Side-chain swaps in a minibinder for a methyl-accepting chemotaxis protein

Target, a bacterial methyl-accepting chemotaxis protein: MHAVEALNQQAEKVEEIISLVSDIAEQTNLLTLNASIEAARAGEHGKGFAVVADEVRKLADESSKAVQGVRDLIQNIQSEVGNVVSNIESQVKAASDDLPKRRKQAKCLQLWKVLFK

Starting binder: SDEEDDEEAAEEAAEEARESRDEVREDFERAEESDDPILDRIEVGIKGLRRAGEIVERAVERFGFSGEELRRAIENPGERIQIAERALEALRS

Modelled complex:
Amino acid sequence: MHAVEALNQQAEKVEEIISLVSDIAEQTNLLTLNASIEAARAGEHGKGFAVVADEVRKLADESSKAVQGVRDLIQNIQSEVGNVVSNIESQVKAASDDLPKRRKQAKCLQLWKVLFK
Amino acid sequence: SDEEDDEEAAEEAAEEARESRDEVREDFERAEESDDPILDRIEVGIKGLRRAGEIVERAVERFGFSGEELRRAIENPGERIQIAERALEALRS
């Protein structure tokens, strides 16, 4: 039980970082829009800056894509851990362990170790 | 001339951003097959955003834009990037 709770706490910390990265990417997109507006106000002197702003926006988009999908993977791990906990609580009253449930529990722990070291 | 020097600097900064995008794509492909794909993907995202902020900051300084709001907007993402980097380091340890 404590090991499963620790795994959930780590997954929550990863979710917090993903949310922070997504927020920073949104701020960067707004920054590049503001930079494009300032470039337009600068006229001829701002034409180069407008190009830079657009390329930085694209860079921010690619950086955000790098973290896409991680949220789903973490949520799948959290869901499987929750299922394992529920199955363990239900099986405490059982006479013997169910091999498929033990295999599923082992797979969840193995995946966690691979993903988080 | 100063205008030609400014245009060359802007083209160089834009090229740096494009090169950084290519590096993000390459690092992402490596992260997909790494031993720690979740944390490595997050690191790729943080690194790319850090470079984006640095490129804009240098461009603002080079071109002398006087927008204090723009300068402050660059500083805020930089501070939050540092928070994300420290959080990632804690998870890796």
């Amino acid at each position: 039980m404590h090991a499963v709770e620790a795994l959930n706490q780590q997954a929550e910390k990863v979710e917090e970082i993903i949310s922070l990265v997504s927020d920073i990417a949104e701020q960067t997109n707004l920054l590049t829009l503001n930079a494009s507006i300032e470039a337009a106000r600068a006229g001829e002197h701002g034409k180069g800056f407008a190009v830079v702003a657009d390329e930085v926006r694209k860079l921010a988009d690619e950086s955000s894509k790098a973290v896409q999908g991680v949220r789903d993977l973490i949520q799948n791990i959290q869901s499987e851990v929750g299922n394992v906990v529920s199955n363990i609580e239900s099986q405490v009253k059982a006479a013997s362990d169910d091999l498929p449930k033990r295999r599923k529990q082992a797979k969840c722990l193995q995946l966690w170790k691979v993903l988080f070291k | 001339s100063d205008e030609e020097d400014d245009e060359e600097a802007a083209e160089e900064a834009a090229e740096e951003a494009r090169e950084s995008r290519d590096e993000v794509r390459e690092d992402f492909e490596r992260a997909e097959e790494s031993d720690d794909p979740i944390l490595d993907r997050i690191e790729v995202g943080i690194k790319g955003l850090r470079r984006a902020g640095e490129i804009v900051e240098r461009a603002v300084e080079r071109f002398g834009f006087s927008g204090e709001e723009l300068r402050r907007a660059i500083e805020n993402p930089g501070e939050r990037i540092q928070i994300a980097e420290r959080a990632l380091e804690a998870l890796r340890s």

All structures and effects on binding here are a prediction model's informed guesses, not measurements.

Is R21Q predicted to hold the target more firmly than the starting binder does?

Result: Yes, more firmly in the model. Arg21, in the binder's first helix, forms a salt bridge with target Glu55 but lies near the like charge of target Lys58. Neutral Gln21 hydrogen-bonds to Glu55's side chain and backbone without that repulsion, which may help in this setting. The swap is kept.

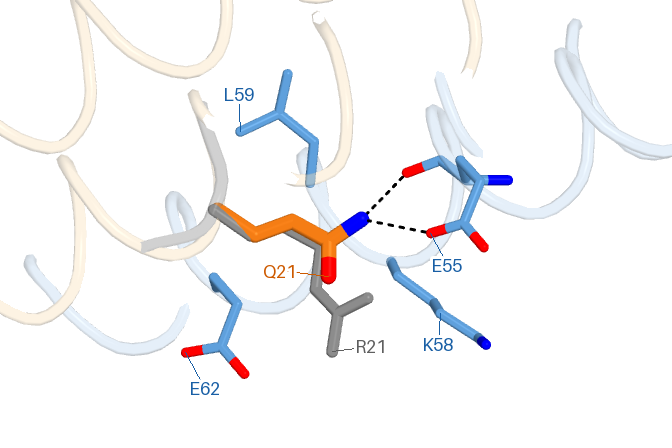
R21Q beside target Glu55, Lys58, Leu59 and Glu62, with the old side chain gray, the new one orange and target residues blue. These views use one predicted model apiece and draw its polar contacts as dashes; some don't hold up in repeat predictions, and the text doesn't count them.

How does R25F/I38P/R41Y/F65M affect the computed favourability of binding?

Result: It falls sharply, and the model cannot place the binder reliably. The mutant gives up Arg25's salt bridge to target Glu62, Ile38's hydrophobic contacts around target Val70, Arg41's hydrogen bonds to the target backbone, and Phe65's ring against target Phe49. No single swap can be blamed.

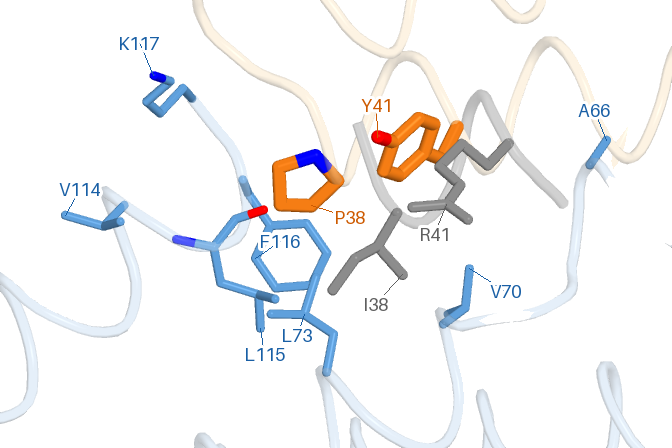
I38P and R41Y overlaid on the earlier pose, near target Ala66, Val70 and Leu73.

Is I38V/G48M/V56I predicted to be a stronger or weaker binder than the best design so far?

Result: Much weaker, with no dependable predicted complex. In the binder's second helix, Ile38 shrinks, while Gly48 (near target Leu59 and Ser63) and Val56 (against target Leu31 and Val56) grow. Crowding is a possible cause.

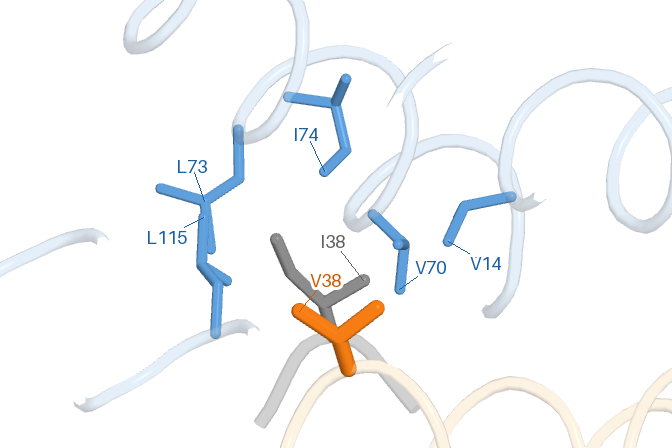
I38V near target Val70, Leu73, Ile74 and Leu115.

Is the predicted effect of A84R on affinity positive, negative or null?

Result: Strongly negative, and the modelled docking becomes uncertain. Ala84, in the binder's third helix, rests against target Leu20. A long, charged side chain probably fits poorly on this hydrophobic spot.

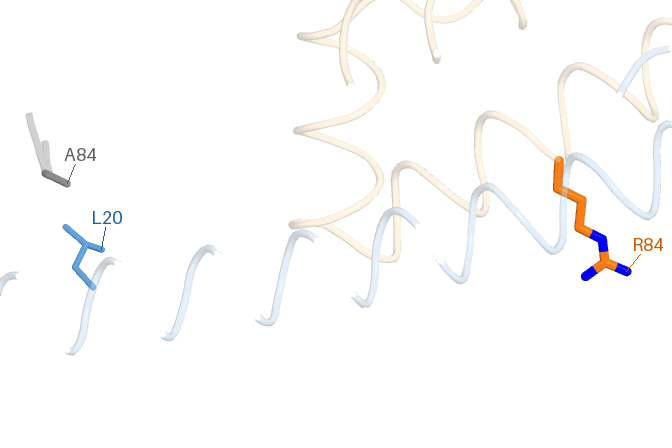
A84R overlaid on the earlier pose, beside target Leu20.

Relative to the best design so far, is F63M expected to bind more tightly or more loosely?

Result: Far more loosely, by prediction, with no settled arrangement. Phe63, late in the binder's second helix, meets target Phe49. Flexible methionine presumably cannot replace that contact between aromatic rings.

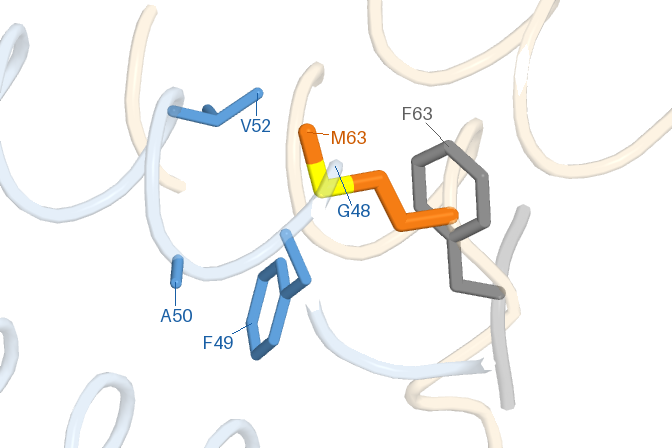
F63M overlaid on the earlier pose, near target Phe49 and Val52.

Does I46L give a firmer predicted hold than the best design so far?

Result: No, the predicted hold is much less firm and the placement unreliable. Ile46, in the binder's second helix, touches target Val21. Leucine is the same size but branches farther out, so shape seems to matter.

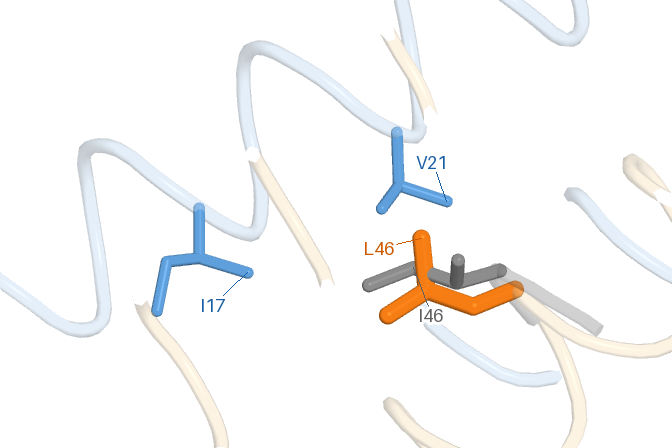
I46L near target Ile17 and Val21.

What does V44P/F63V/L88A do to the computed favourability of binding?

Result: It drops steeply, leaving the complex ill-defined. Binder Val44 touches target Ala66, and proline there could kink the helix. The mutant also removes Phe63's ring from target Phe49 and shortens Leu88, which only grazes target Ile17.

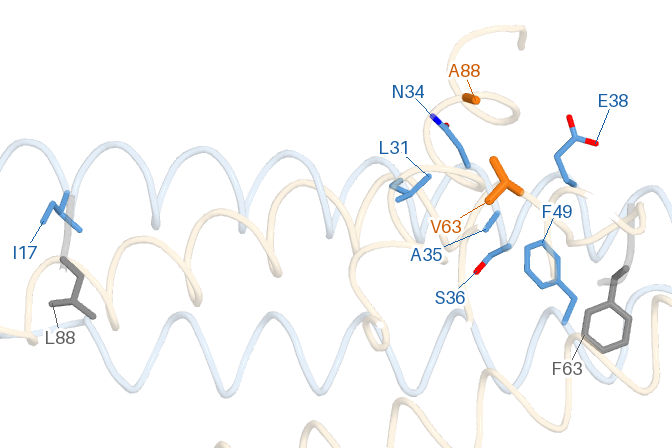
F63V and L88A overlaid on the earlier pose, with target Phe49 and Ile17.

Does L49I make a stronger or weaker predicted binder than the best design so far?

Result: A far weaker one, which the model cannot dock convincingly. Leu49, midway along the binder's second helix, nestles among target Val21, Ile24, Ala25, Ala60 and Ser63. Isoleucine, branching nearer the backbone, probably fills this pocket less well.

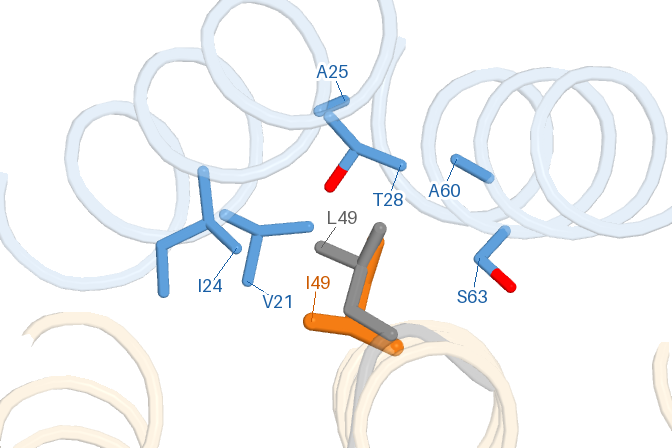
L49I among target Val21, Ile24, Ala25, Ala60 and Ser63.

Is the computed effect of V60M/F65L/L70R on affinity positive, negative or null?

Result: Positive in the prediction. Where binder Val60 reaches only target Phe49, the longer Met60 also reaches Leu31 and Ala35. In the following loop, position 65 trades target Ala42, His45 and Phe49 for Ala39, position 70 lets go of target Leu31, and Arg72 gains a salt bridge to target Glu38. Methionine's reach may help, but the swaps share the credit and are all kept.

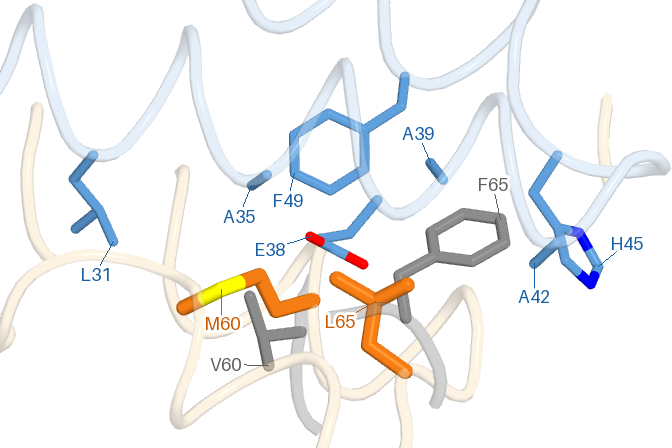
F65L and V60M near target Leu31, Ala35, Ala39 and Phe49.

Is Q21R predicted to bind more tightly or more loosely than the best design so far?

Result: Neither; predicted affinity is about equal. Arg21 regains its salt bridge to target Glu55 and its nearness to Lys58, while binder Arg72 loses its bridge to target Glu38. Glutamine's earlier advantage apparently depends on context. Gln21 stays.

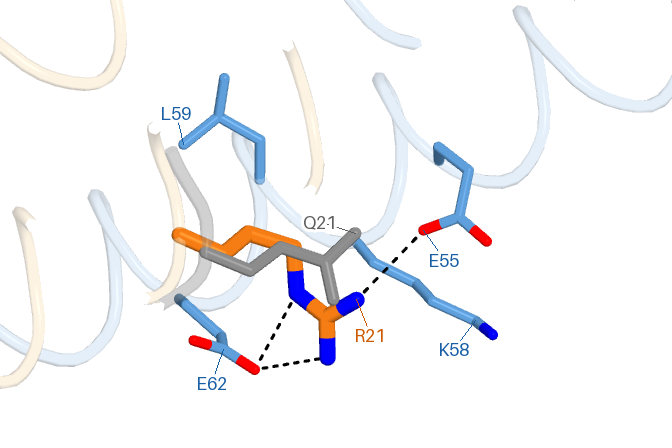
Q21R beside target Glu55, Lys58, Leu59 and Glu62.

Would R41Y/G48T/V56I/R80L grip the target more firmly in the model than the best design so far?

Result: No, much less firmly, and its modelled position is doubtful. It removes Arg41, which hydrogen-bonds to target Ala66's backbone, and Arg80, which lies along target Leu20 and Ile24. It also enlarges binder Gly48 and Val56, leaving the cause unresolved.

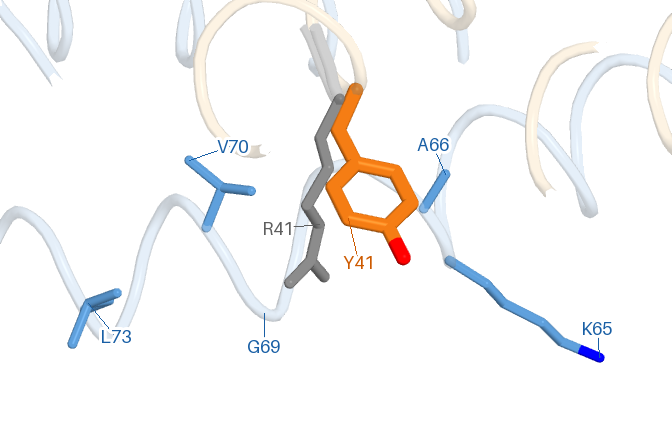
R41Y near target Ala66, Gly69 and Val70.

How does the predicted favourability of binding respond to Q21S/V24L/G45A/G48R?

Result: It goes far down, with no trustworthy docking. Serine may be too short for Gln21's bonds to target Glu55. Binder Val24, against target Glu62, grows, as do Gly45 and Gly48, which skim target Ser63 and may allow the helices to approach closely.

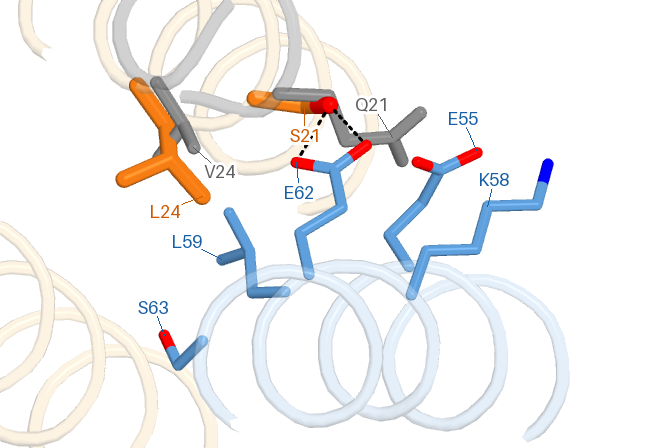
Q21S and V24L near target Glu55, Leu59 and Glu62.

Is M60L modelled as stronger or weaker than the best design so far?

Result: Much weaker, and the predicted complex loses definition. Binder Met60 spans target Leu31, Ala35 and Phe49. Branched leucine may fit worse than a slender chain, although that does not explain why valine supported a complex earlier.

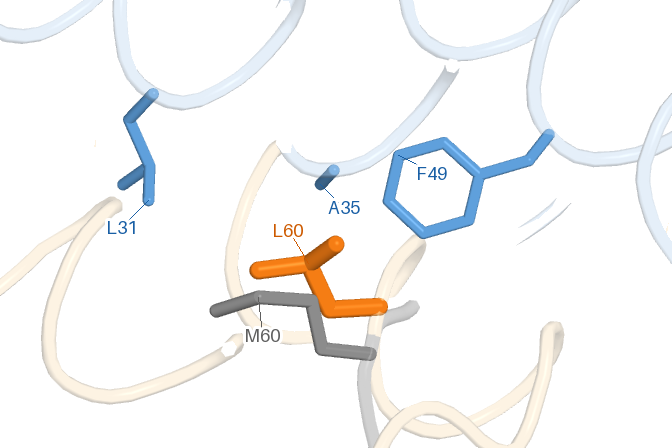
M60L overlaid on the earlier pose, near target Leu31, Ala35 and Phe49.

Does R18K/Q21Y/G48Y have a positive, negative or null effect on predicted affinity?

Result: Heavily negative, with no clear predicted binding mode. Both binder Arg18 and Gln21 bond to target Glu55, and both change. Tyrosine also puts a large ring where Gly48 faces target Leu59 and Ser63, so lost bonds and crowding are each plausible.

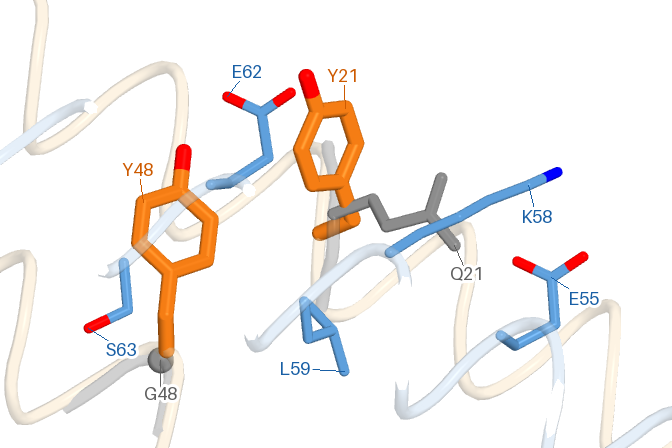
Q21Y and G48Y near target Glu55, Leu59 and Ser63.

Against the best design so far, is D6S/R41Y/R80I/A84K a tighter or looser binder in the model?

Result: Far looser, and the model cannot settle its position. Binder Asp6, hydrogen-bonded to target His45, is replaced along with Arg41 and Arg80. Lys84 brings charge and bulk to target Leu20, echoing A84R, though its share is unknown.

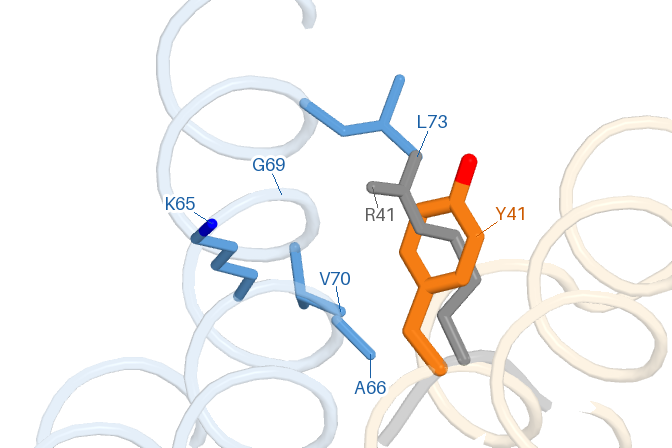
R41Y beside target Lys65, Ala66 and Val70.

Is E3L/Q21R/E69D/A73Q expected to hold the target more firmly than the best design so far?

Result: Yes, the predicted hold is firmer. Binder Glu3 has no lasting target contact, whereas Leu3 leans on target Glu44 and His45, placing no negative charge near that glutamate. Arg21 now bridges to both target Glu55 and Glu62, while loop residues Asp69 and Gln73 make no consistent contact. Q21R alone made little difference, so the gain probably involves the other swaps. All are kept.

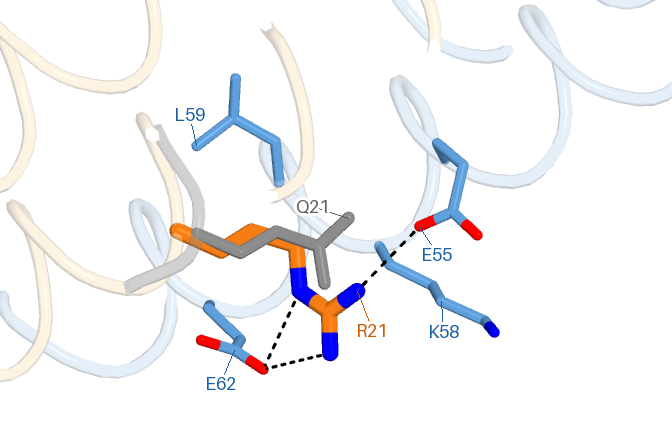
Q21R with target Glu55, Lys58, Leu59 and Glu62.

How is the modelled favourability of binding affected by L3E/L49I/M60V/L65F?

Result: It falls greatly, although a complex is still predicted. Binder position 3 loses target Glu44 and His45, position 49 loses Val21, position 60 loses Leu31 and Ala35, and position 65 loses Ala39. These losses may add up, and L49I was already costly alone.

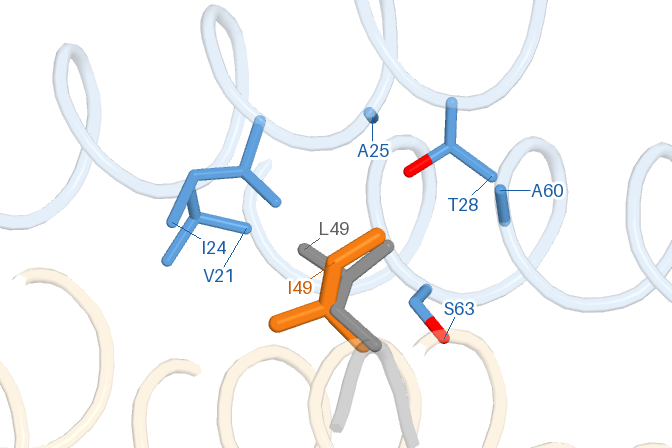
L49I near target Val21, Ile24, Ala60 and Ser63.

Would A14H/I42T/I55P be a stronger or weaker predicted binder than the best design so far?

Result: Far weaker, without a credible modelled complex. Binder Ala14 only brushes the target near Val52, as Ile42 does near Val67, while Ile55 rests on target Val56. Added bulk, added polarity or a helix-breaking proline could each be responsible.

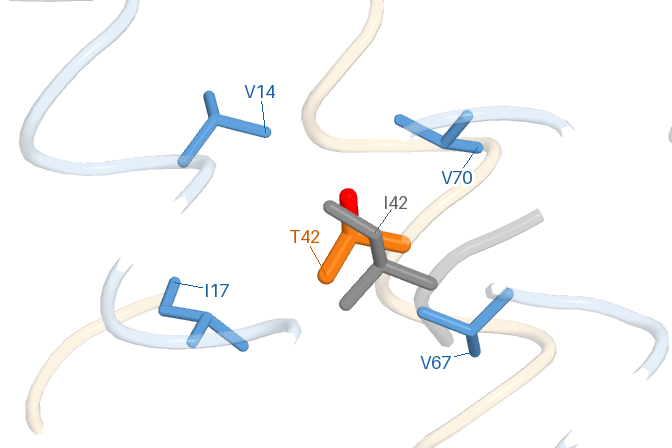
I42T overlaid on the earlier pose, near target Val14, Ile17, Val67 and Val70.

Is the expected effect of R41L/V56G/L65F/I81V on affinity positive, negative or null?

Result: Roughly null in the prediction. Binder Leu41 keeps target Val70 but loses the backbone hydrogen bond, and Gly56 gives up most of valine's contact. Phe65 trades target Ala39 for Ala42, and Val81 still meets target Ile24. New contacts, including binder Ile46 with target Val21, may compensate. These swaps are not kept.

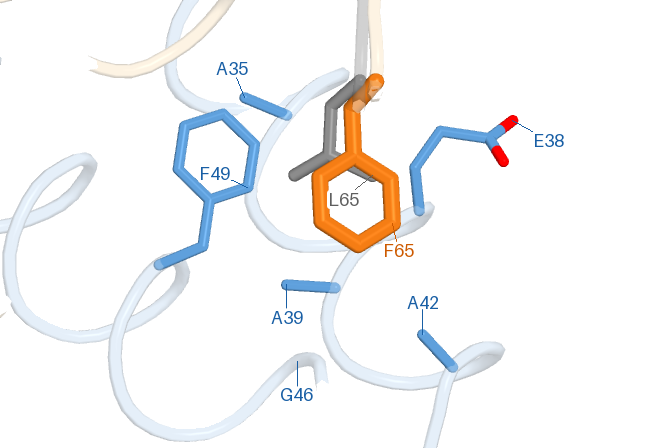
L65F near target Glu38, Ala39, Ala42 and Phe49.

The best design overall carries E3L/V60M/F65L/E69D/L70R/A73Q, with Arg21 restored. Its modelled interface is confident, and it is predicted to bind far better than the starting binder.

Final binder: SDLEDDEEAAEEAAEEARESRDEVREDFERAEESDDPILDRIEVGIKGLRRAGEIVERAMERFGLSGEDRRRQIENPGERIQIAERALEALRS

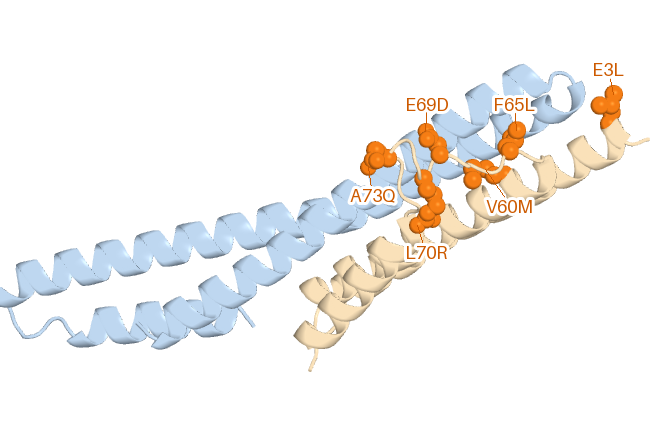
The final complex, with the target pale blue, the binder pale orange and side chains that differ from the start as orange spheres.

The predictions favor closely fitted hydrophobic side chains along this target's helices. Single swaps support binder Leu49 in the pocket around target Val21 and Ile24, Ile46 nearby, small Ala84 against target Leu20, aromatic Phe63 against target Phe49, and Met60 over leucine beside target Leu31 and Ala35. Leu3 near target Glu44 and His45 looks useful, though it arrives with other swaps.

For target Glu55 and Glu62, the modelled complexes favor positive or hydrogen-bonding partners: binder Arg18, Arg25, and arginine or glutamine at 21. Binder positions 41, 56, 65 and 81 tolerate change in at least one combination.

The predictions argue against altered branching at binder positions 46, 49 and 60, loss of the ring at 63, and a long, charged side chain at 84. On weaker evidence, from combined swaps only, they also discourage enlarging Gly48 or putting proline in the second helix.